# Mutating a minibinder against ribosomal RNA small subunit methyltransferase G

The target is ribosomal RNA small subunit methyltransferase G.

Target sequence: MADLDPVQHEGLLRVLGEAQRIGALGTQPVHEIIDHATAFVDALPITTQSCVDLGSGAGVPGLVIAIARPHLQVTLVDRRSKRTDSLQRAVLVLGIHDRVTVVCADVEDFSRRPGIRRSFDAACARGFGPPVYTIEWSSELVRTGGVVVVSEPPAESPDRWEHLQLEPLGIARYQRTGRVAVFHVEHS

Starting binder: DLFSMLDPATREARERFAEMAREVPPDSIASVEIPLRDEDGDPIAGDTVQFFYDYASGALFHIIRLRR

Modelled complex:
């Protein structure tokens, strides 16, 4: 169960509230955004040591993950320089810059960088892009035995993954938890 | 972490930037952007790292920018 230190929780409220004020984050109550992001935290295996957040935007779920898992190395990727500039300020305000790396890149360019392909224990994405594109590029970043965690539409939505050919994407199986879908990476 | 994957010359440039930033303080944050380099030491077009020094906190940090 993801418990947030009260000081760090307040820091998240401040940082995400500012992101919302400038239009970088939707208008849902920030505490609900944080609560939803804990589903990503809960989906990460306890042995996870590295995680990448694709299309990080205002830093959801990436900043919440970093705060909830203080041992974790987190990489925040977004192609928009205004977003990555804001993300870096947030990382500084939260005091986590020693273990959080901000990358301004398209995910395809990032994955081609030497040492990056299949190097992460986990990848997360919330509203990054079309569903199959999101799984494809997340899988390219994750090692065999790792996980890809993506946001789901509201409960009772149809299984949007049921016709997905998993093997070409390097995915062994997936499960839906009502808030996120968890894909298990194997790269056969 | 991704910074440890930078070539030695780039890591050395980080230290030189930190020394220079402390010597000539600007308003609130100093920064420099330098090219990333391939295994032969040549600049990779469009790939950079931007270093920042925040005078208020004394923090030194960076953003990696690919194919700008």
């Amino acid at each position: 169960m993801a418990d947030l230190d009260p000081v760090q929780h307040e820091g998240l409220l401040r940082v995400l509230g500012e992101a919302q004020r400038i239009g970088a984050l939707g208008t849902q109550p920030v505490h609900e955004i944080i609560d939803h992001a804990t589903a990503f935290v809960d989906a990460l295996p306890i042995t996870t040591q590295s995680c990448v957040d694709l299309g990080s935007g205002a830093g959801v779920p990436g900043l919440v993950i970093a705060i909830a898992r203080p041992h974790l190395q987190v990489t925040l990727v977004d192609r928009r320089s205004k977003r990555t500039d804001s993300l870096q300020r947030a990382v500084l305000v939260l005091g986590i810059h020693d273990r959080v790396t901000v990358v301004c890149a398209d995910v395809e360019d990032f994955s081609r960088r030497p040492g990056i392909r299949r190097s992460f224990d986990a990848a997360c994405a919330r509203g990054f892009g079309p569903p199959v594109y999101t799984i494809e590029w997340s899988s390219e970043l994750v090692r065999t035995g790792g996980v890809v965690v993506v946001s789901e539409p509201p409960a009772e939505s149809p299984d949007r993954w049921e016709h997905l050919q998993l093997e070409p994407l390097g995915i062994a199986r997936y499960q839906r938890t009502g808030r996120v879908a968890v894909f298990h990476v194997e790269h056969s | 972490d991704l910074f440890s994957m930078l070539d030695p010359a780039t890591r050395e440039a980080r230290e030189r930037f930190a020394e220079m930033a402390r010597e000539v303080p600007p308003d609130s944050i100093a920064s420099v952007e330098i090219p990333l380099r391939d295994e032969d030491g040549d600049p990779i077009a469009g790939d950079t790292v931007q270093f920042f020094y925040d005078y208020a906190s004394g923090a030194l940090f960076h953003i990696i920018r690919l194919r700008r």

All structures and binding outcomes here are computed, not measured.

## Candidate 1: D to Y at position 47

Does tyrosine suit this binder loop?

Prediction: A loss against the starting design. Neither version docks confidently, so contacts cannot explain the difference.

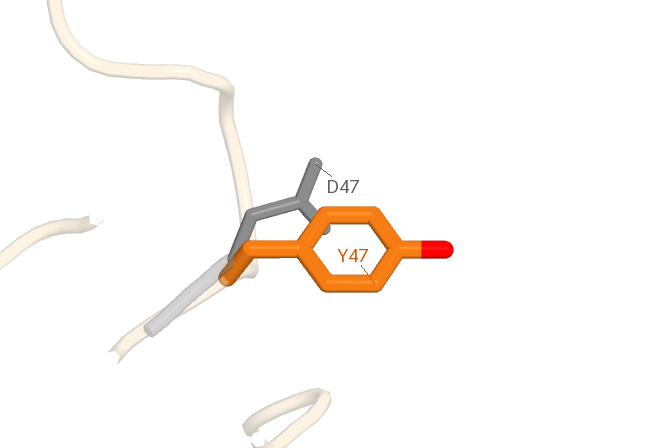
D to Y at position 47, old binder overlaid on the new pose, with the old side chain gray, the new orange and no target residue (blue elsewhere) near enough to draw. The close-ups each come from a single predicted structure, whose polar contacts are dashed; a bond that most other predictions lack is treated as absent in the text.

## Candidate 2: R to W at position 65

What does tryptophan do in the binder's third strand?

Prediction: It brings a loss. There is again no reliable placement to interpret, and the starting design remains the current lead.

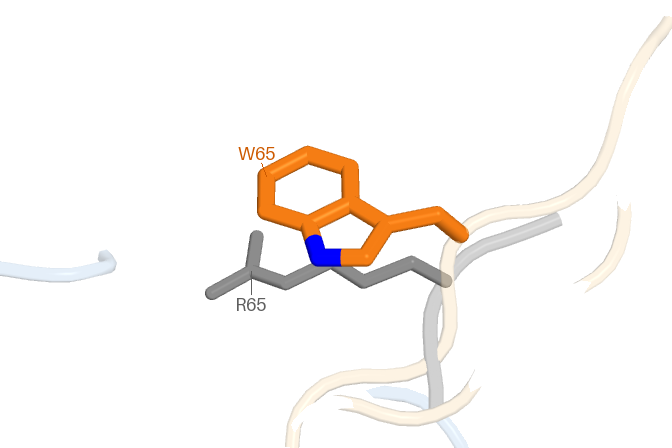
R to W at position 65, old binder overlaid on the new pose, with no target residue nearby.

## Candidate 3: H to P at position 62

How does proline fare in the same strand?

Prediction: A large gain, making this the current lead. The binder now docks confidently, with its P62 backbone hydrogen-bonded to target Q88. Proline restricts the backbone and may favor a shape that fits the target.

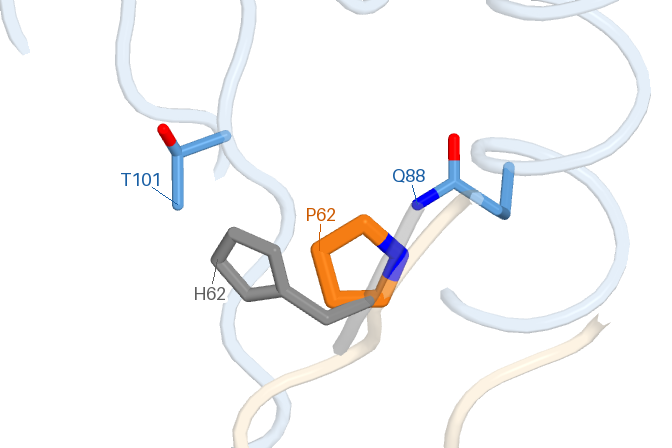
H to P at position 62, with target Q88 and T101.

## Candidate 4: F to N at position 61

Can a small amide replace this third-strand ring?

Prediction: The loss is large. Binder F61 rests against target Q88 and L92, whereas the mutant has no dependable placement. The current lead may need that nonpolar contact, given its other residues.

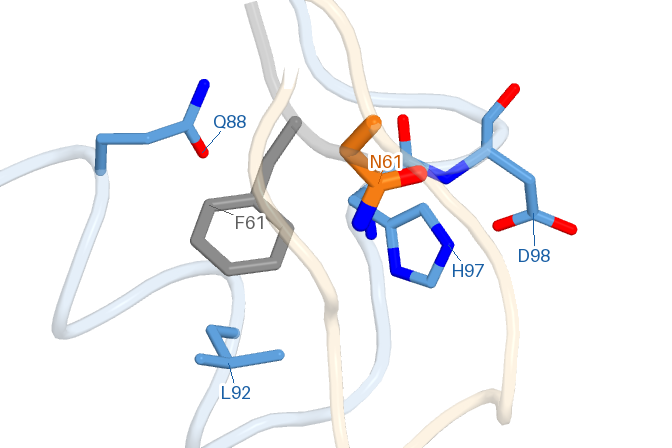
F to N at position 61, overlaid on the earlier pose, with target Q88, L92 and H97.

## Candidate 5: I to T at position 63

What follows from a smaller, more polar side chain two positions along?

Prediction: A large loss. Binder I63 lies against target T84 and Q88, and with threonine the docking becomes uncertain. Reduced packing plausibly matters in this sequence context.

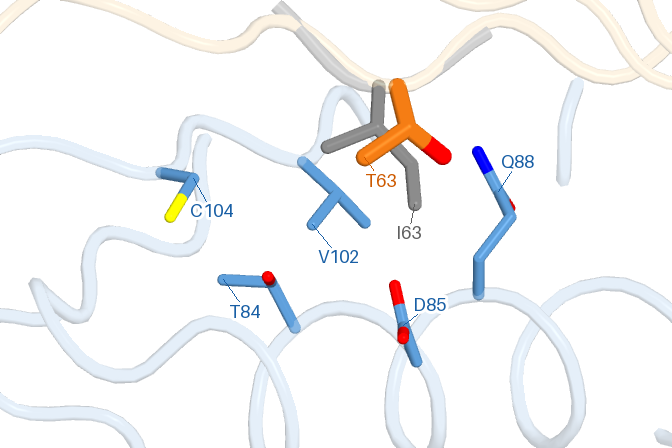
I to T at position 63, overlaid on the earlier pose, with target T84, Q88 and V102.

## Candidate 6: D to M at position 1

Does removing the acidic side chain at the binder's tip help?

Prediction: The result is a loss. Binder D1 grazes target P114, and methionine brushes both P114 and G115. Such faint contacts do not explain the outcome.

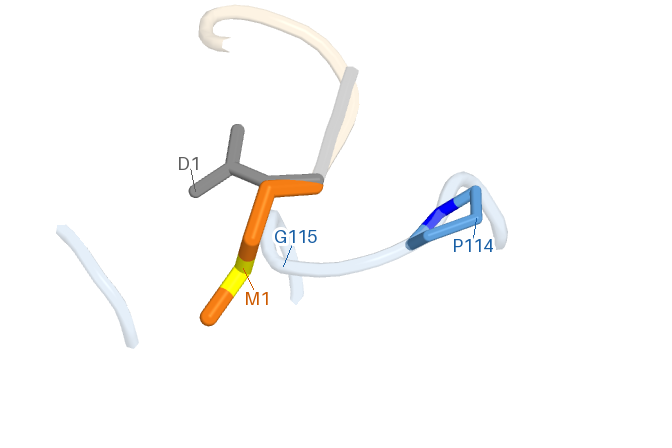
D to M at position 1, with target P114 and G115.

## Candidate 7: F to L at position 52

How does a smaller hydrophobic residue fare in the binder's second strand?

Prediction: It yields a large gain and joins P62 in the current lead. Binder F52 has no consistent target contact, but L52 meets target Q88. The binder's Q50 and F61 backbone also gain hydrogen bonds to Q88, while F61 trades packing against Q88 for target V91. Leucine may let the sheet settle more closely.

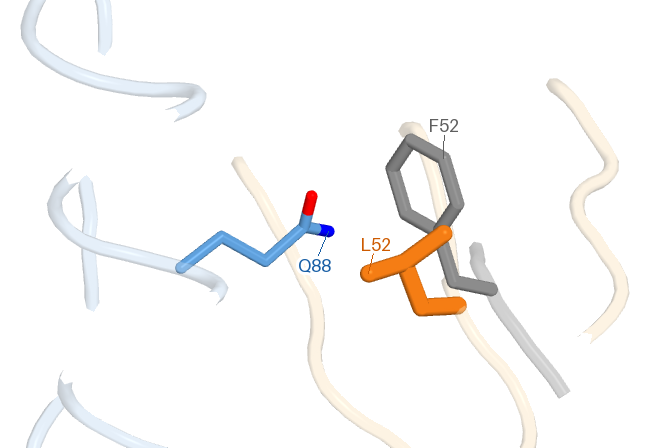
F to L at position 52, with target Q88.

## Candidate 8: D to Y at position 47

What does this loop mutation do in the current lead?

Prediction: This time the loss is large. Binder D47 forms a salt bridge with target R113, which neutral tyrosine cannot make. That may be why the mutant lacks a reliable placement.

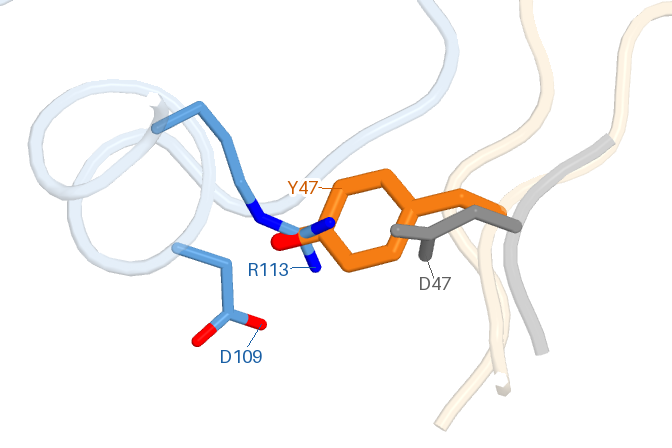
D to Y at position 47, overlaid on the earlier pose, with target D109 and R113.

## Candidate 9: Q to R at position 50, F to D at position 61, R to Y at position 65

How do these three strand mutations combine?

Prediction: They give a large loss, with uncertain docking. In the current lead, binder Q50 hydrogen-bonds to target Q88, binder F61 covers target V91, L92 and H97, and binder R65 pairs with target D85. Lost packing or charge pairing could contribute, but this candidate cannot separate them.

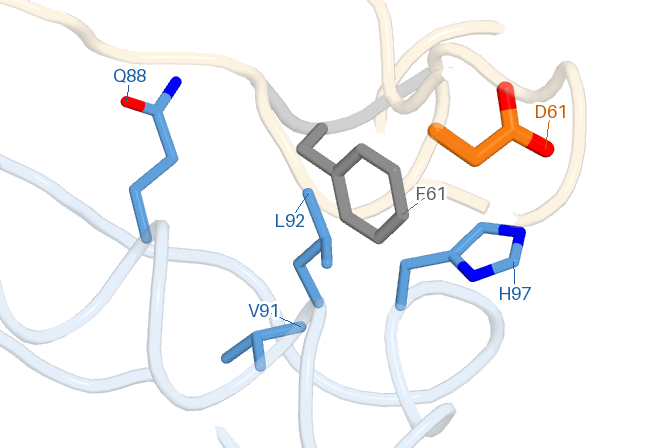
F to D at position 61, overlaid on the earlier pose, with target Q88, V91, L92 and H97.

## Candidate 10: L to T at position 2, F to V at position 3, L to F at position 66

What if two first-helix residues shrink while a loop residue grows?

Prediction: A large loss follows, leaving no trustworthy placement. Binder L2, F3 and L66 all touch target F110, and the first two also reach target I116. Together, the mutations probably disturb this hydrophobic cluster.

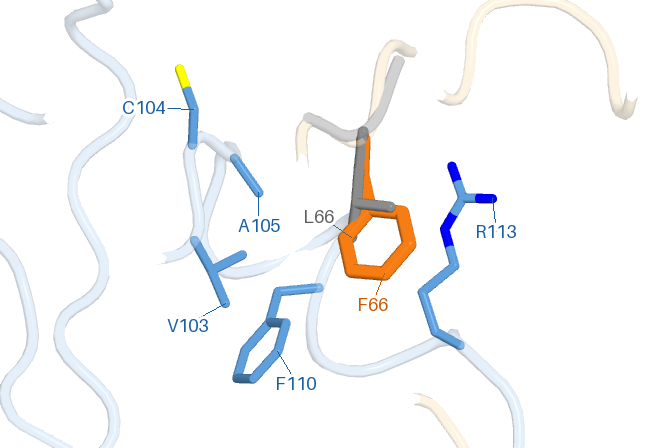
L to F at position 66, with target A105, F110 and R113.

## Candidate 11: F to I at position 3, L to A at position 52, A to P at position 59

Do these nonpolar swaps in helix and sheet help?

Prediction: They cause a large loss, and docking is unresolved. Beforehand, binder F3 nestles among target T101, F110, I116 and F120, while binder L52 and A59 meet target Q88 and H97, respectively. Smaller side chains or a proline-distorted strand could be responsible.

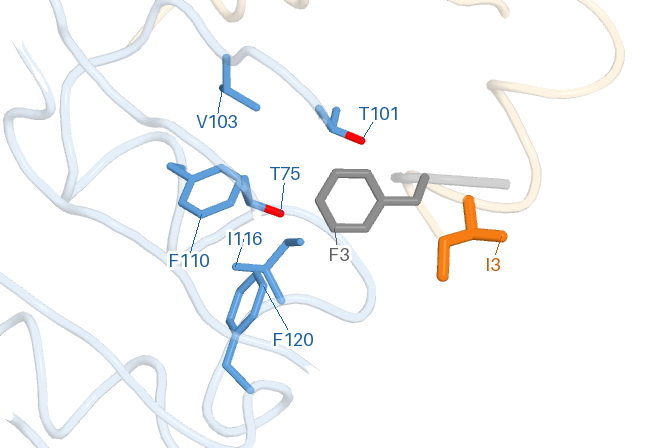
F to I at position 3, overlaid on the earlier pose, with target T101, F110, I116 and F120.

## Candidate 12: D to N at position 47, L to R at position 52, P to K at position 62

What comes of making the loop and sheet more positive?

Prediction: A large loss, although the binder still docks. Its N47 keeps only a hydrogen bond to target R113 in place of the salt bridge. Binder R52 adds a hydrogen bond to target Q88, which K62, like proline, only skims. Binder Q50 and F61 lose their hydrogen bonds to Q88, though F61 now leans on it, and binder F3 leaves target F110. The lost contacts seem to outweigh the new ones.

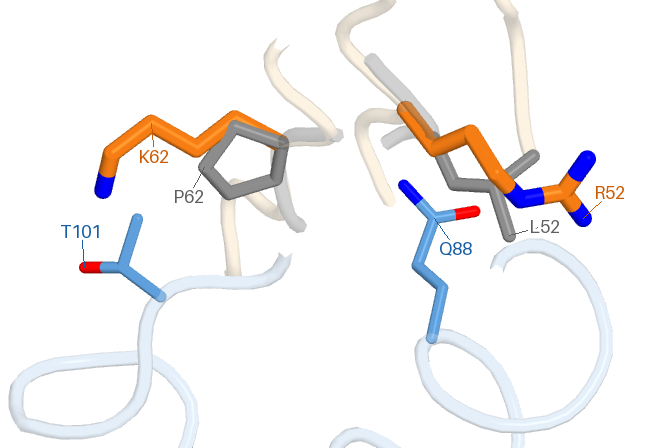
L to R at position 52 and P to K at position 62, with target Q88 and T101.

## Candidate 13: L to M at position 60

Does a conservative third-strand mutation matter?

Prediction: Yes, the loss is large. Both side chains merely graze target H97, so direct contacts explain little. Binder Q50 loses its hydrogen bond to target Q88, suggesting an indirect shift in the sheet.

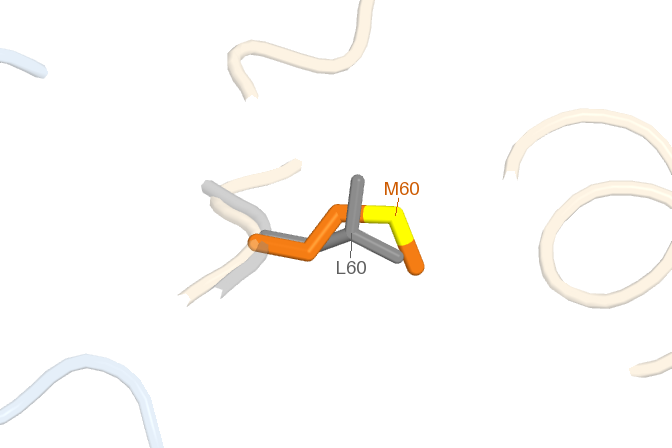
L to M at position 60, with no target residue near enough to draw.

## Candidate 14: L to N at position 52, I to L at position 64, R to V at position 65

How does the sheet respond to this trio?

Prediction: With a large loss and no dependable docking. In the current lead, binder L52 touches target Q88, binder I64 pairs backbones with target V102 and C104, and binder R65 bridges to target D85. Valine cannot keep that salt bridge, and leucine favors strands less than isoleucine, but each mutation's share is unknown.

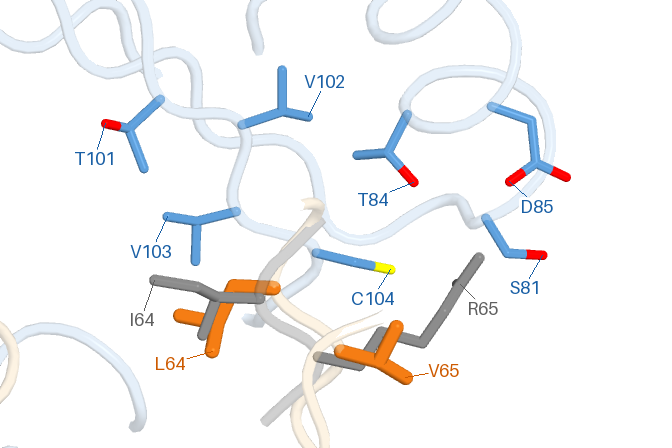
I to L at position 64 and R to V at position 65, overlaid on the earlier pose, with target D85, V102, V103 and C104.

## Candidate 15: F to D at position 61

What does this aspartate do on its own?

Prediction: It produces a large loss, and placement becomes unreliable. A charge probably suits target V91 and L92 poorly compared with the binder's ring. This mutation alone could account for candidate 9's outcome.

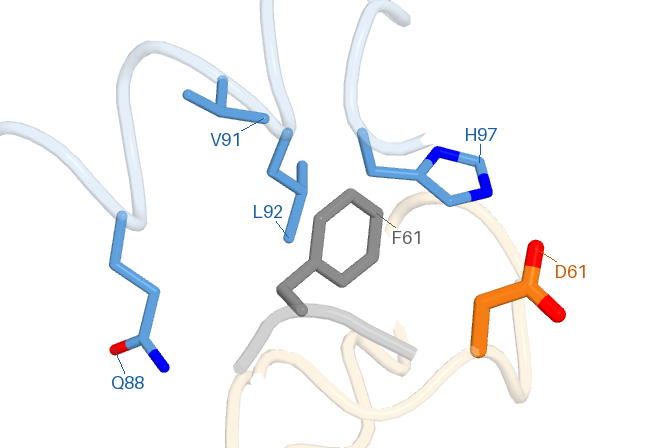
F to D at position 61, overlaid on the earlier pose, with target Q88, V91, L92 and H97.

## Candidate 16: Q to R at position 50, F to N at position 61, I to T at position 63

What happens when these polar residues enter the sheet together?

Prediction: A gain, and all three are kept. Binder R50 hydrogen-bonds to target Q88, as glutamine does, and adds a salt bridge to target D85. Binder N61 gives up target V91, retains L92 and H97, and adds a hydrogen bond to the Q88 backbone. Binder T63 trades packing against target T84 and Q88 for a hydrogen bond to Q88, still touching V102. Binder L52 also reaches target R89 and L92.

N61 and T63 each bring large losses alone in an earlier lead. They may need this polar network, L52 or both, and no single mutation can take the credit.

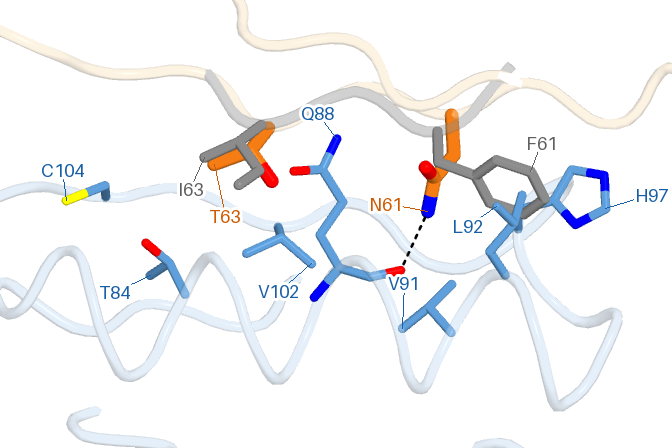
F to N at position 61 and I to T at position 63, with target Q88, L92, H97 and V102.

## What the predictions favor

Candidate 16 is the best overall, a large predicted gain over the start. It carries R50, L52, N61, P62 and T63.

Final binder: DLFSMLDPATREARERFAEMAREVPPDSIASVEIPLRDEDGDPIAGDTVRFLYDYASGALNPTIRLRR

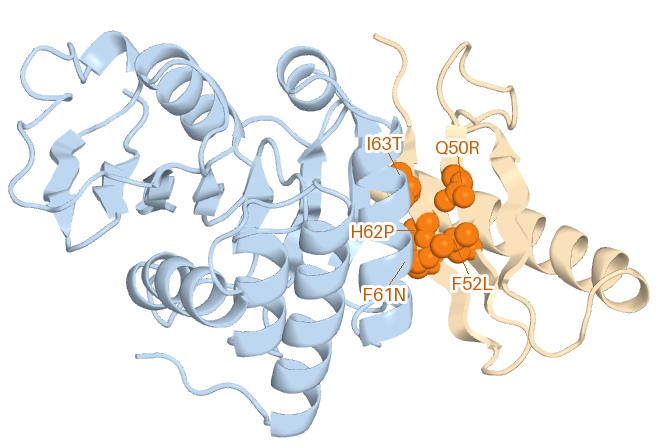
The final complex, with the target pale blue, the binder pale orange and mutated side chains as orange spheres.

The predictions favor a binder whose I64 and L66 pair backbones with the target strand at V102 and C104. Hydrophobic side chains at binder positions 2, 3 and 66 cover the patch around target F110. Complementary charges add to this: binder D47 faces target R113, and binder R50 and R65 face target D85.

Around target Q88, the binder's leucine at 52 and proline at 62 each bring a large predicted gain. Small, neutral hydrogen-bonding residues at 61 and 63 are favored here only in combination, alongside R50 and L52.

On the binder, the predictions argue against aspartate at 61, tyrosine at 47 and methionine at 1 or 60. Shrinking L2 or F3 also looks risky, though that evidence comes only from combined mutations.